A lysine on one helix of the target, a bacterial dTTP/UTP pyrophosphatase, met both the framework and the CDR3 loop of a designed nanobody. Nearby, the same loop paired with a target strand and reached a group of nonpolar side chains. All structures and outcomes described here were computed, with none measured in an experiment.

Target sequence: MSSTPIILASASHRRLDLLKQLGLSVATLNTDIDESKLRAESPQAYAVRMAKEKMNVAEGLCNDSPAILITADTIVVCDNRVIHKPRVKESGLDALLCLSNREHSVFSAVMVSDGRKSEQVLVESKVTFREISIREASAYWRSGEPIGKAGGYAIQGKGAVFITNICGSYSCVMGLPLYETALMLKKFNIDCILDMK

Starting nanobody: QVQLQESGGGLVQAGGSLRLSCAVSGSLSSISNVGWYRQAPGKQREFVASITSGGSTVYRDSVKGRFTISRDNAKNTVYLQMNSLKPEDTAVYYCNAWKPDPDLPGISTNYWGQGTQVTVSS

Backbone model:
């Protein structure tokens, strides 16, 4: 008896680890899309559209092969602006200092599809940072951890020392909200608890 | 279940206009977002425009100023007015909608129409 493969259409190692945490056997597939935000698009609409456009690509690549596909997109929002992934020190410091001593939102959009039906969700978690000095932000950048991370930090790493509170879920902040993902997978006959070996 | 039916496609000369319609089964007022995607031969399906239940609109940059999305809740129909059409706009146009899942708060189900062909000749 063969089962329908579950494919994570994401290059994110963190999302793969989160799905493996559910006990799922998951293959991966990379999507390459234009991730530019559109003018007049809210941050929330942007995250949802990114997950959907990744799904469009993934479905095209899996044409006629039965699979359950998962896509996601994660953004950090402060003052109604997306705090993008820093690639250089100046933007990394700017991201942390923007988030210092205030609350920000992390939005993770997730979409699940079998090519015939699909479900999607946008999950918000609120994260509060303590005050972060310029010296601390510089030291954190030198660790290499903030490079390529939405908002310029990683909750799973040293960035945890900046966080005083989370209202929401850890997995949403990491990039794949496991509660909502598991609920959606049930609609596709995958029960992350009852189907465990 | 939501069913979407596109209409209004056809052949038009460059510079011309077409209006696409997406008829939604049930009540359009219960649909949180309706949008248009298009797929040219050999290319991936791409976003064109969307409109929320509150009337907020978003457009792909290459169609902004030429295309207008609108909704008519009384007729359960969403429209895409396409002006100043270019050969590059040739594609099958798909209506897409998402509606809150009644059983899963915060989660939405996506629906697609069958598509309508738009062909723009030079």
């Amino acid at each position: 008896m063969s089962s329908t493969p579950i494919i994570l259409a994401s290059a994110s190692h963190r999302r793969l680890d989160l799905l493996k945490q559910l006990g799922l056997s998951v293959a991966t597939l990379n999507t390459d899309i234009d991730e530019s935000k559109l003018r007049a698009e809210s941050p929330q609409a942007y995250a949802v559209r990114m997950a959907k456009e990744k799904m469009n690509v993934a479905e095209g690549l899996c044409n006629d092969s039965p699979a359950i596909l998962i896509t996601a997109d994660t953004i950090v929002v402060c003052d109604n602006r997306v705090i993008h992934k820093p690639r250089v020190k100046e933007s990394g410091l700017d991201a942390l200092l923007c988030l210092s001593n205030r609350e920000h939102s992390v939005f993770s959009a997730v979409m699940v599809s079998d090519g015939r039906k699909s479900e999607q969700v946008l999950v918000e978690s609120k994260v509060t940072f303590r005050e972060i000095s310029i010296r601390e932000a510089s030291a954190y950048w030198r660790s290499g951890e903030p490079i390529g991370k939405a908002g310029g930090y990683a909750i799973q790493g040293k960035g945890a020392v900046f966080i005083t509170n989370i209202c929401g879920s850890y997995s949403c902040v990491m990039g794949l909200p496991l509660y909502e993902t598991a609920l959606m997978l049930k609609k596709f006959n995958i029960d992350c608890i009852l189907d465990m070996k | 279940q939501v069913q979407l039916q596109e209409s209004g496609g056809g052949l038009v000369q460059a510079g011309g206009s077409l209006r696409l319609s997406c008829a939604v089964s049930g009540s359009l007022s219960s649909i949180s977002n309706v949008g248009w995607y298009r797929q040219a031969p050999g290319k991936q399906r791409e976003f064109v425009a969307s409109i929320t239940s509150g009337g907020s609109t978003v457009y792909r940059d290459s169609v902004k100023g030429r295309f207008t999305i609108s909704r008519d809740n009384a007729k359960n129909t969403v429209y895409l007015q396409m002006n100043s059409l270019k050969p590059e706009d040739t594609a099958v146009y798909y209506c897409n909608a998402w509606k809150p899942d009644p059983d899963l708060p915060g989660i939405s189900t996506n629906y697609w129409g069958q598509g309508t062909q738009v062909t723009v000749s030079s």

Residues are numbered sequentially along each chain, without an antibody numbering scheme. Each design made substitutions in the template, the best nanobody up to that point.

The first design combined D101R, D103E and I107K in CDR3. D101 had formed a salt bridge with target K187 while lying near E119, D103 had grazed K187, and I107 had rested against target E119, V121, L183 and M184. With these substitutions, the binder was expected to bind far less tightly. No reliable complex emerged. A lost salt bridge and a charge among nonpolar residues were both plausible causes.

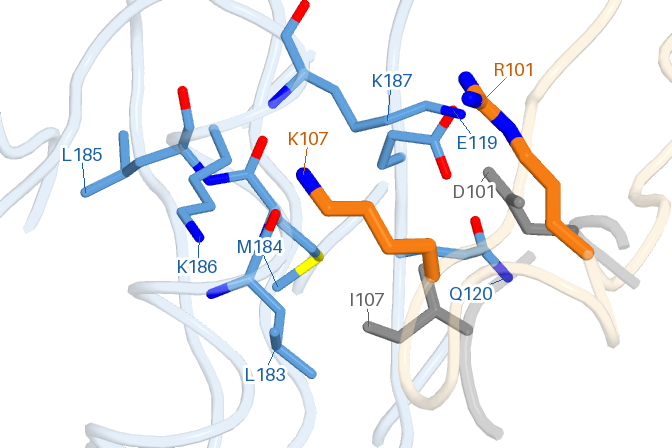
I107K and D101R overlaid on the template's pose near target E119, L183, M184 and K187, with old side chains gray, new ones orange and target residues blue. Only one of the repeated predictions is pictured each time, with dashes for its possible hydrogen bonds; the description keeps to bonds found in a majority of the models.

N33L changed a CDR1 residue that had no persistent contact with the target. Following this substitution, predicted binding was greatly reduced. The nanobody could not be placed with confidence, and the contacts offered no explanation.

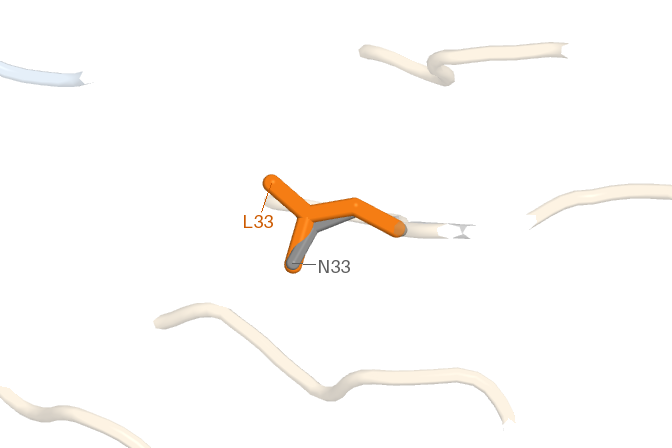
N33L overlaid on the template's pose.

T57I in CDR2 was combined with D101N and L104Y. T57 had brushed target A40, D101 had paired with K187, and L104 had lain against L183 and K187. This variant was predicted to bind much worse. Its pose was uncertain, although neutralizing the aspartate or enlarging the leucine could have disturbed the fit around target K187.

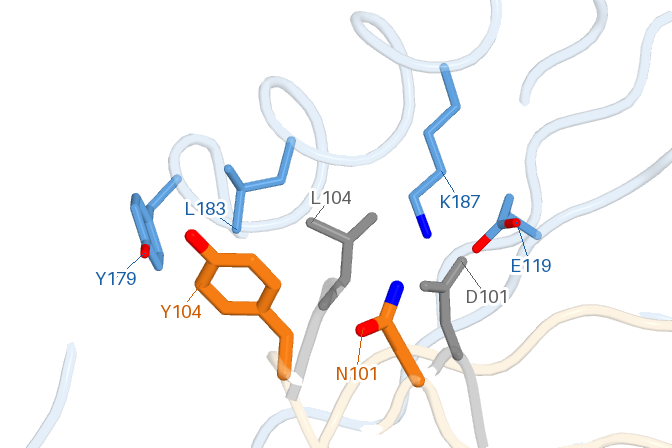
L104Y and D101N near target E119, Y179, L183 and K187.

D101G, I107V and T109L replaced the partner of target K187, the isoleucine on the nonpolar patch, and a threonine hydrogen-bonded to target E119. In predicted binding, this was a large step backward. No dependable pose resulted. Lost polar contacts, a looser loop or poorer filling of the patch might each have contributed.

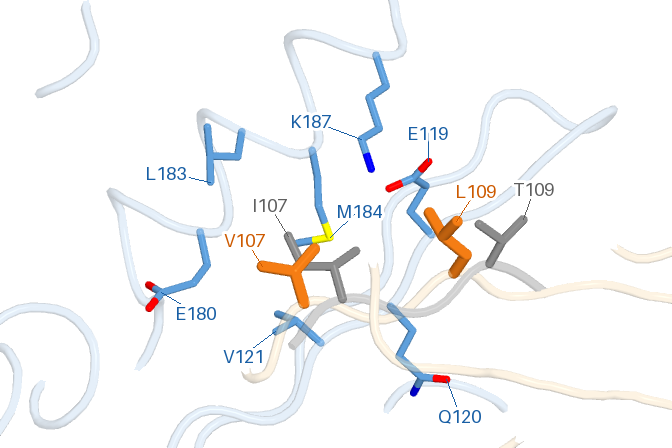
I107V and T109L near target E119, V121, L183 and M184.

D101E and L104I altered residues touching target K187, while S108N changed one whose backbone hydrogen-bonded to that of target Q120. The resulting binder was expected to bind far less tightly, and its position was unresolved. Since charge and hydrophobicity were largely preserved, the loop may have been sensitive to side-chain length and shape.

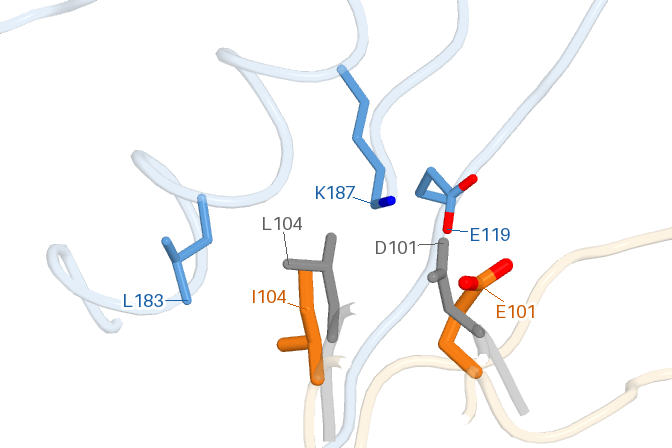
D101E and L104I near target E119, L183 and K187.

I107Q alone replaced the isoleucine lying against target E119, V121, L183 and M184. Following this substitution, computed binding fell sharply. No trustworthy structure was obtained, but the result suggested that this largely hydrophobic patch was poorly suited to a polar amide.

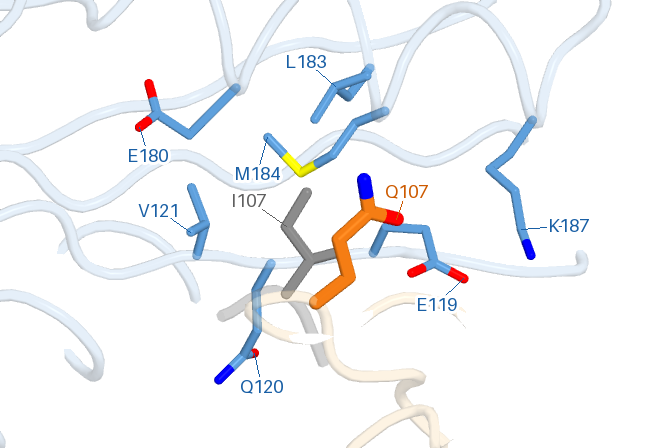
I107Q overlaid on the template's pose near target V121, L183 and M184.

T109E and N110K lay along the target strand. T109 had hydrogen-bonded to target E119, while N110 had bonded to K52, Q120 and the S118 backbone and touched M111. The variant was predicted to bind much worse and had no convincing pose. Repulsion was a likely cause, because each substitution put a charge beside a like charge on the target.

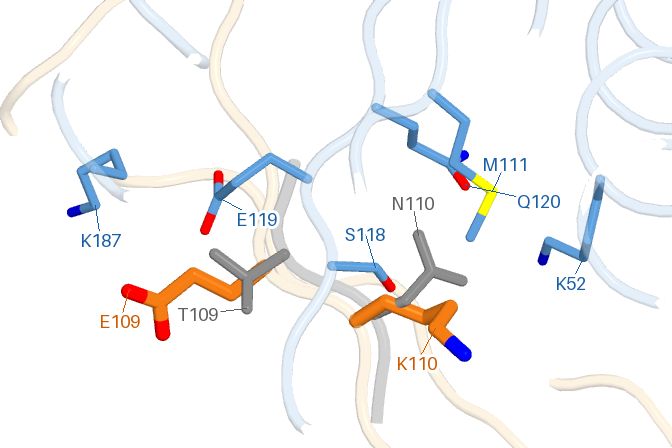
N110K and T109E overlaid on the template's pose near target K52, E119 and Q120.

N33L was next combined with W98E and P100S in CDR3. W98 had leaned on target Q120, whereas N33 and P100 had no lasting contacts. In predicted binding, the combination was an improvement, and it became the template. E98 formed a salt bridge with target K52 and a hydrogen bond with Q120. Binder S108 also settled against Q120, and I107 lost contact with target E119. L33 and S100 made no steady contacts, so charge pairing seemed the likeliest benefit, though it was not isolated.

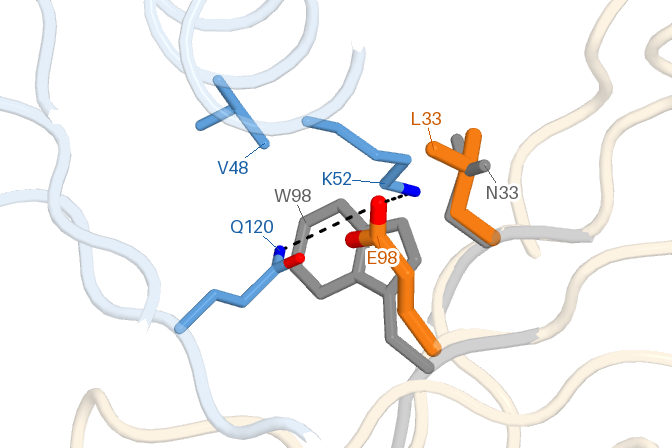
W98E and N33L, with target V48, K52 and Q120.

Y59I changed a CDR2 residue that skimmed target L38, and E98L replaced the new partner of K52 and Q120. With both, the binder was expected to bind less tightly. I59 kept the marginal contact, and L98 still touched Q120, but the salt bridge and hydrogen bond were gone. This suggested that the carboxylate offered something packing alone could not.

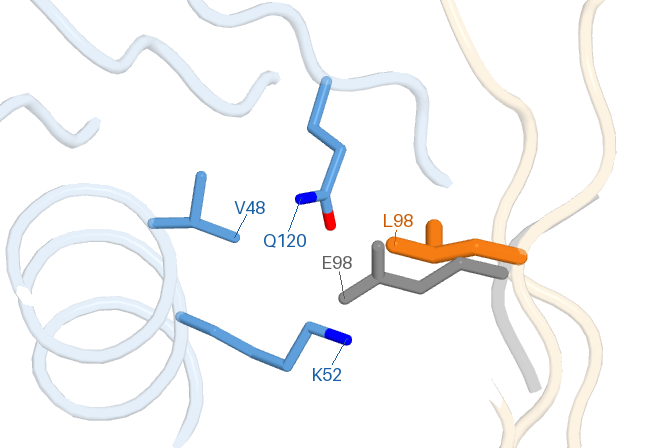
E98L near target V48, K52 and Q120.

T57I and V58Y changed neighbors in CDR2, where T57 had grazed target A40 and V58 had sat against L38 and E41. Following these substitutions, modelled binding was greatly reduced. I57 had no stable contact, and Y58 touched target E41 and A45 but no longer L38. The ring may have been too large for the valine's place.

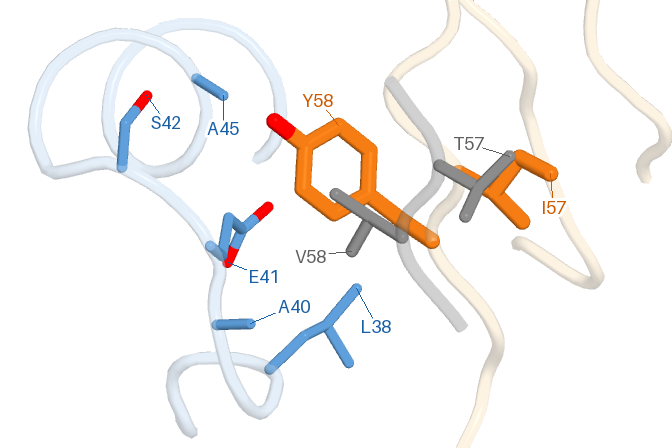
V58Y and T57I near target L38, A40, E41 and A45.

E98L was then paired with S108A. Both original residues had contacted target Q120, and E98 had also bridged to K52. This variant was predicted to bind much worse. A108 retained the backbone hydrogen bond but lost its packing against Q120, while L98 kept only packing. Losing the glutamate was again a plausible cause, although the two effects could not be separated.

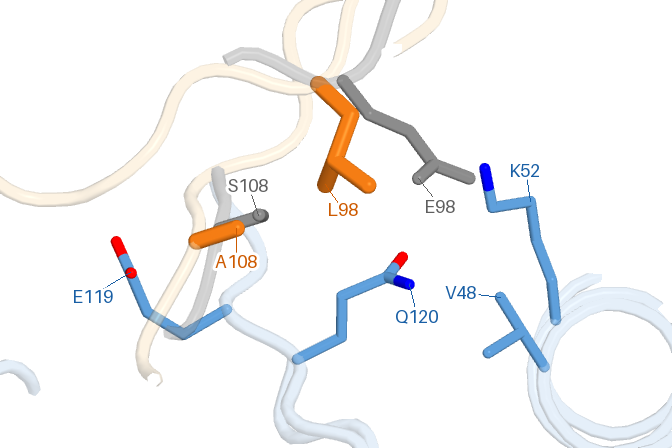
S108A and E98L near target K52, E119 and Q120.

T57A shortened the residue beside target A40, and E98W restored tryptophan in place of the partner of K52 and Q120. For predicted binding, this was a major setback, with no reliable pose. The result was consistent with a preference for an acidic side chain near target K52.

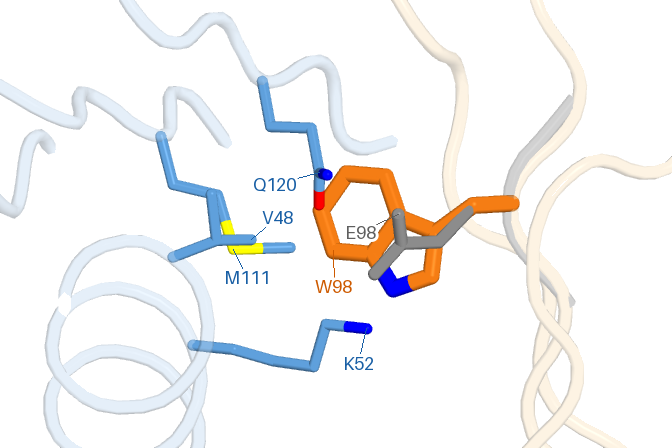
E98W overlaid on the template's pose near target V48, K52, M111 and Q120.

L104R and I107F replaced a leucine touching target K187 and the isoleucine on V121, L183 and M184. With this pair, the binder was expected to bind more tightly, and both were carried forward. F107 kept those contacts and reached target E180, while binder G106 gained a backbone hydrogen bond to target L122. R104 only brushed L183, and binder D101 lost both its salt bridge to K187 and its proximity to the like-charged E119. Fuller coverage of the patch and longer strand pairing probably helped, but neither substitution was tested alone.

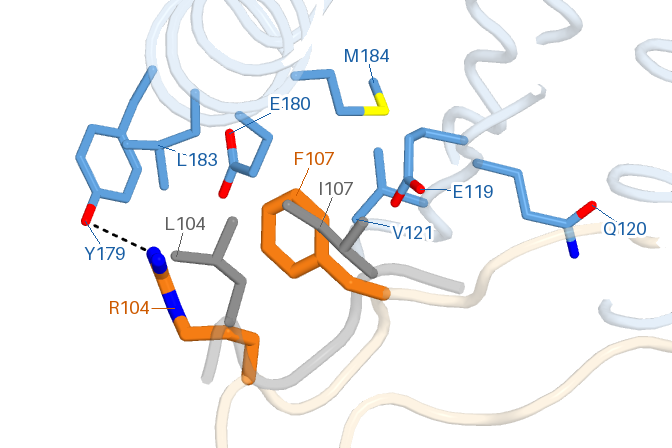
I107F and L104R near target V121, E180, L183 and M184.

T57Y enlarged the CDR2 residue in glancing contact with target A40. Following this substitution, predicted binding was essentially unaltered, and the template was retained. Tyrosine touched A40 just as lightly, which suggested a peripheral position.

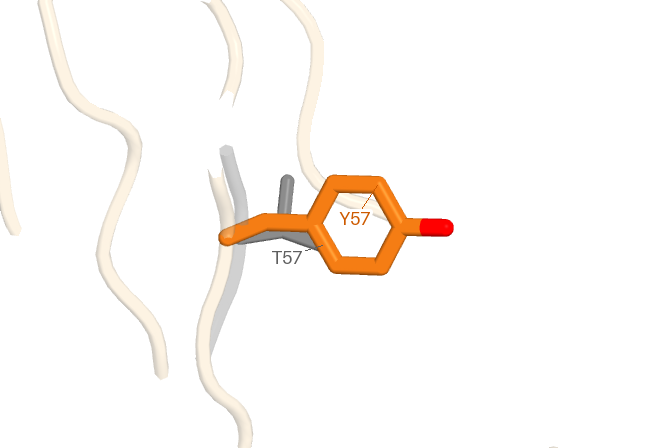
T57Y in the nanobody.

S108A was now made alone, at the serine that lay against target Q120 and bonded to its backbone. The variant was predicted to bind better and became the template. A108 preserved both interactions, while binder N110 gained packing against target S118, and binder W112 against target N56. The hydroxyl appeared dispensable, and in this template its removal may have let neighboring residues sit closer.

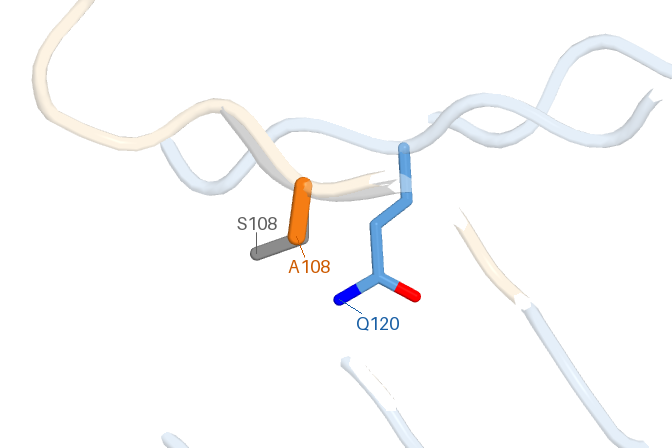
S108A beside target Q120.

Y59L and F107N replaced the tyrosine grazing target L38 and the ring covering V121, E180, L183 and M184. In computed binding, this was a long step backward. L59 had no steady contact, and N107 kept only V121 while bonding to the target L122 backbone. The nanobody shifted, trading framework contacts with target D32, K52 and N56 for others, including a salt bridge to E59. As with glutamine, an amide at position 107 seemed a poor substitute for nonpolar packing.

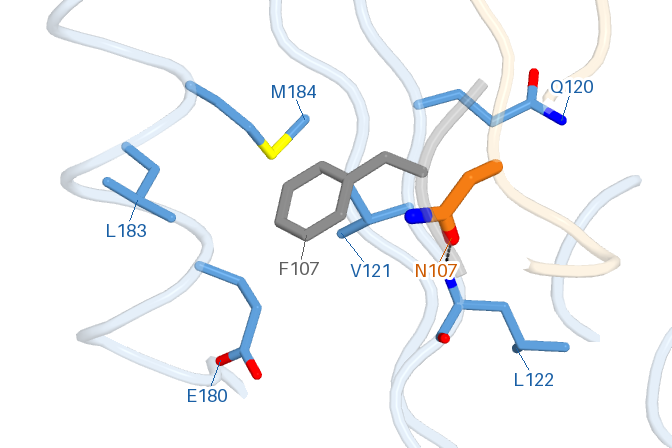
F107N near target V121, L122, L183 and M184.

Y59D, A108T and N110D were made together. Y59 had skimmed target L38, A108 had paired with Q120, and N110 had engaged K52, M111, S118 and Q120. The variant was predicted to bind much worse. D59 remained marginal, T108 added a hydrogen bond to Q120, and D110 formed a salt bridge with K52 but lost its contacts with S118. Binder E98 and T109 also lost packing. The new polar bonds apparently could not offset a poorer fit along the strand.

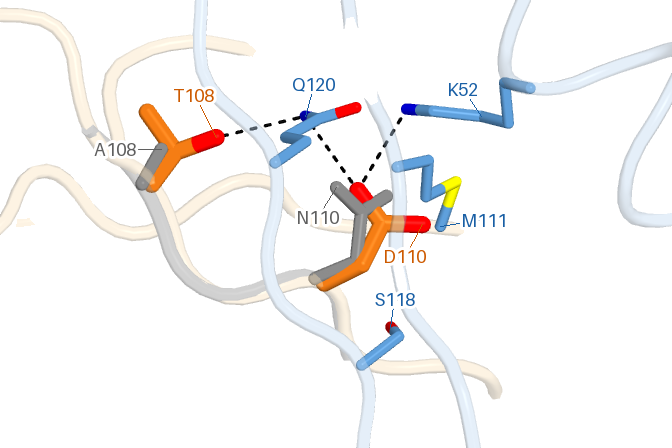
N110D and A108T near target K52, M111, S118 and Q120.

The best design carried N33L, W98E, P100S, L104R, I107F and S108A. Its interface was modelled with confidence, and it was predicted to bind far better than the starting nanobody.

Final sequence: QVQLQESGGGLVQAGGSLRLSCAVSGSLSSISLVGWYRQAPGKQREFVASITSGGSTVYRDSVKGRFTISRDNAKNTVYLQMNSLKPEDTAVYYCNAEKSDPDRPGFATNYWGQGTQVTVSS

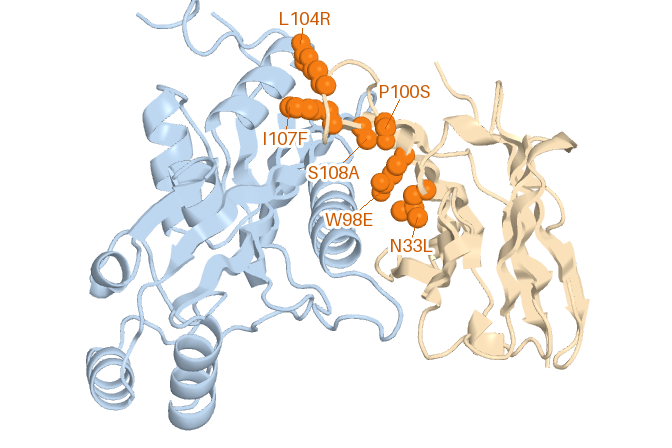
The final complex, with the target pale blue, the binder pale orange and the substituted side chains as orange spheres.

The predictions favored an interface carried mainly by CDR3, with glutamate at binder position 98 facing target K52 and Q120, and a large nonpolar residue, phenylalanine in the best design, at 107 covering V121, L183 and M184. They also favored backbone pairing with the target strand through binder G106, a small alanine at 108 and asparagine at 110, with T109 bonding to target E119. Binder Y37, F47 and a compact V58 supplied further packing. Designs fared worse when they included polar or charged residues at 107, like charges facing target K52 and E119 from positions 110 and 109, bulk at 58, or a salt bridge gained at the expense of strand pairing.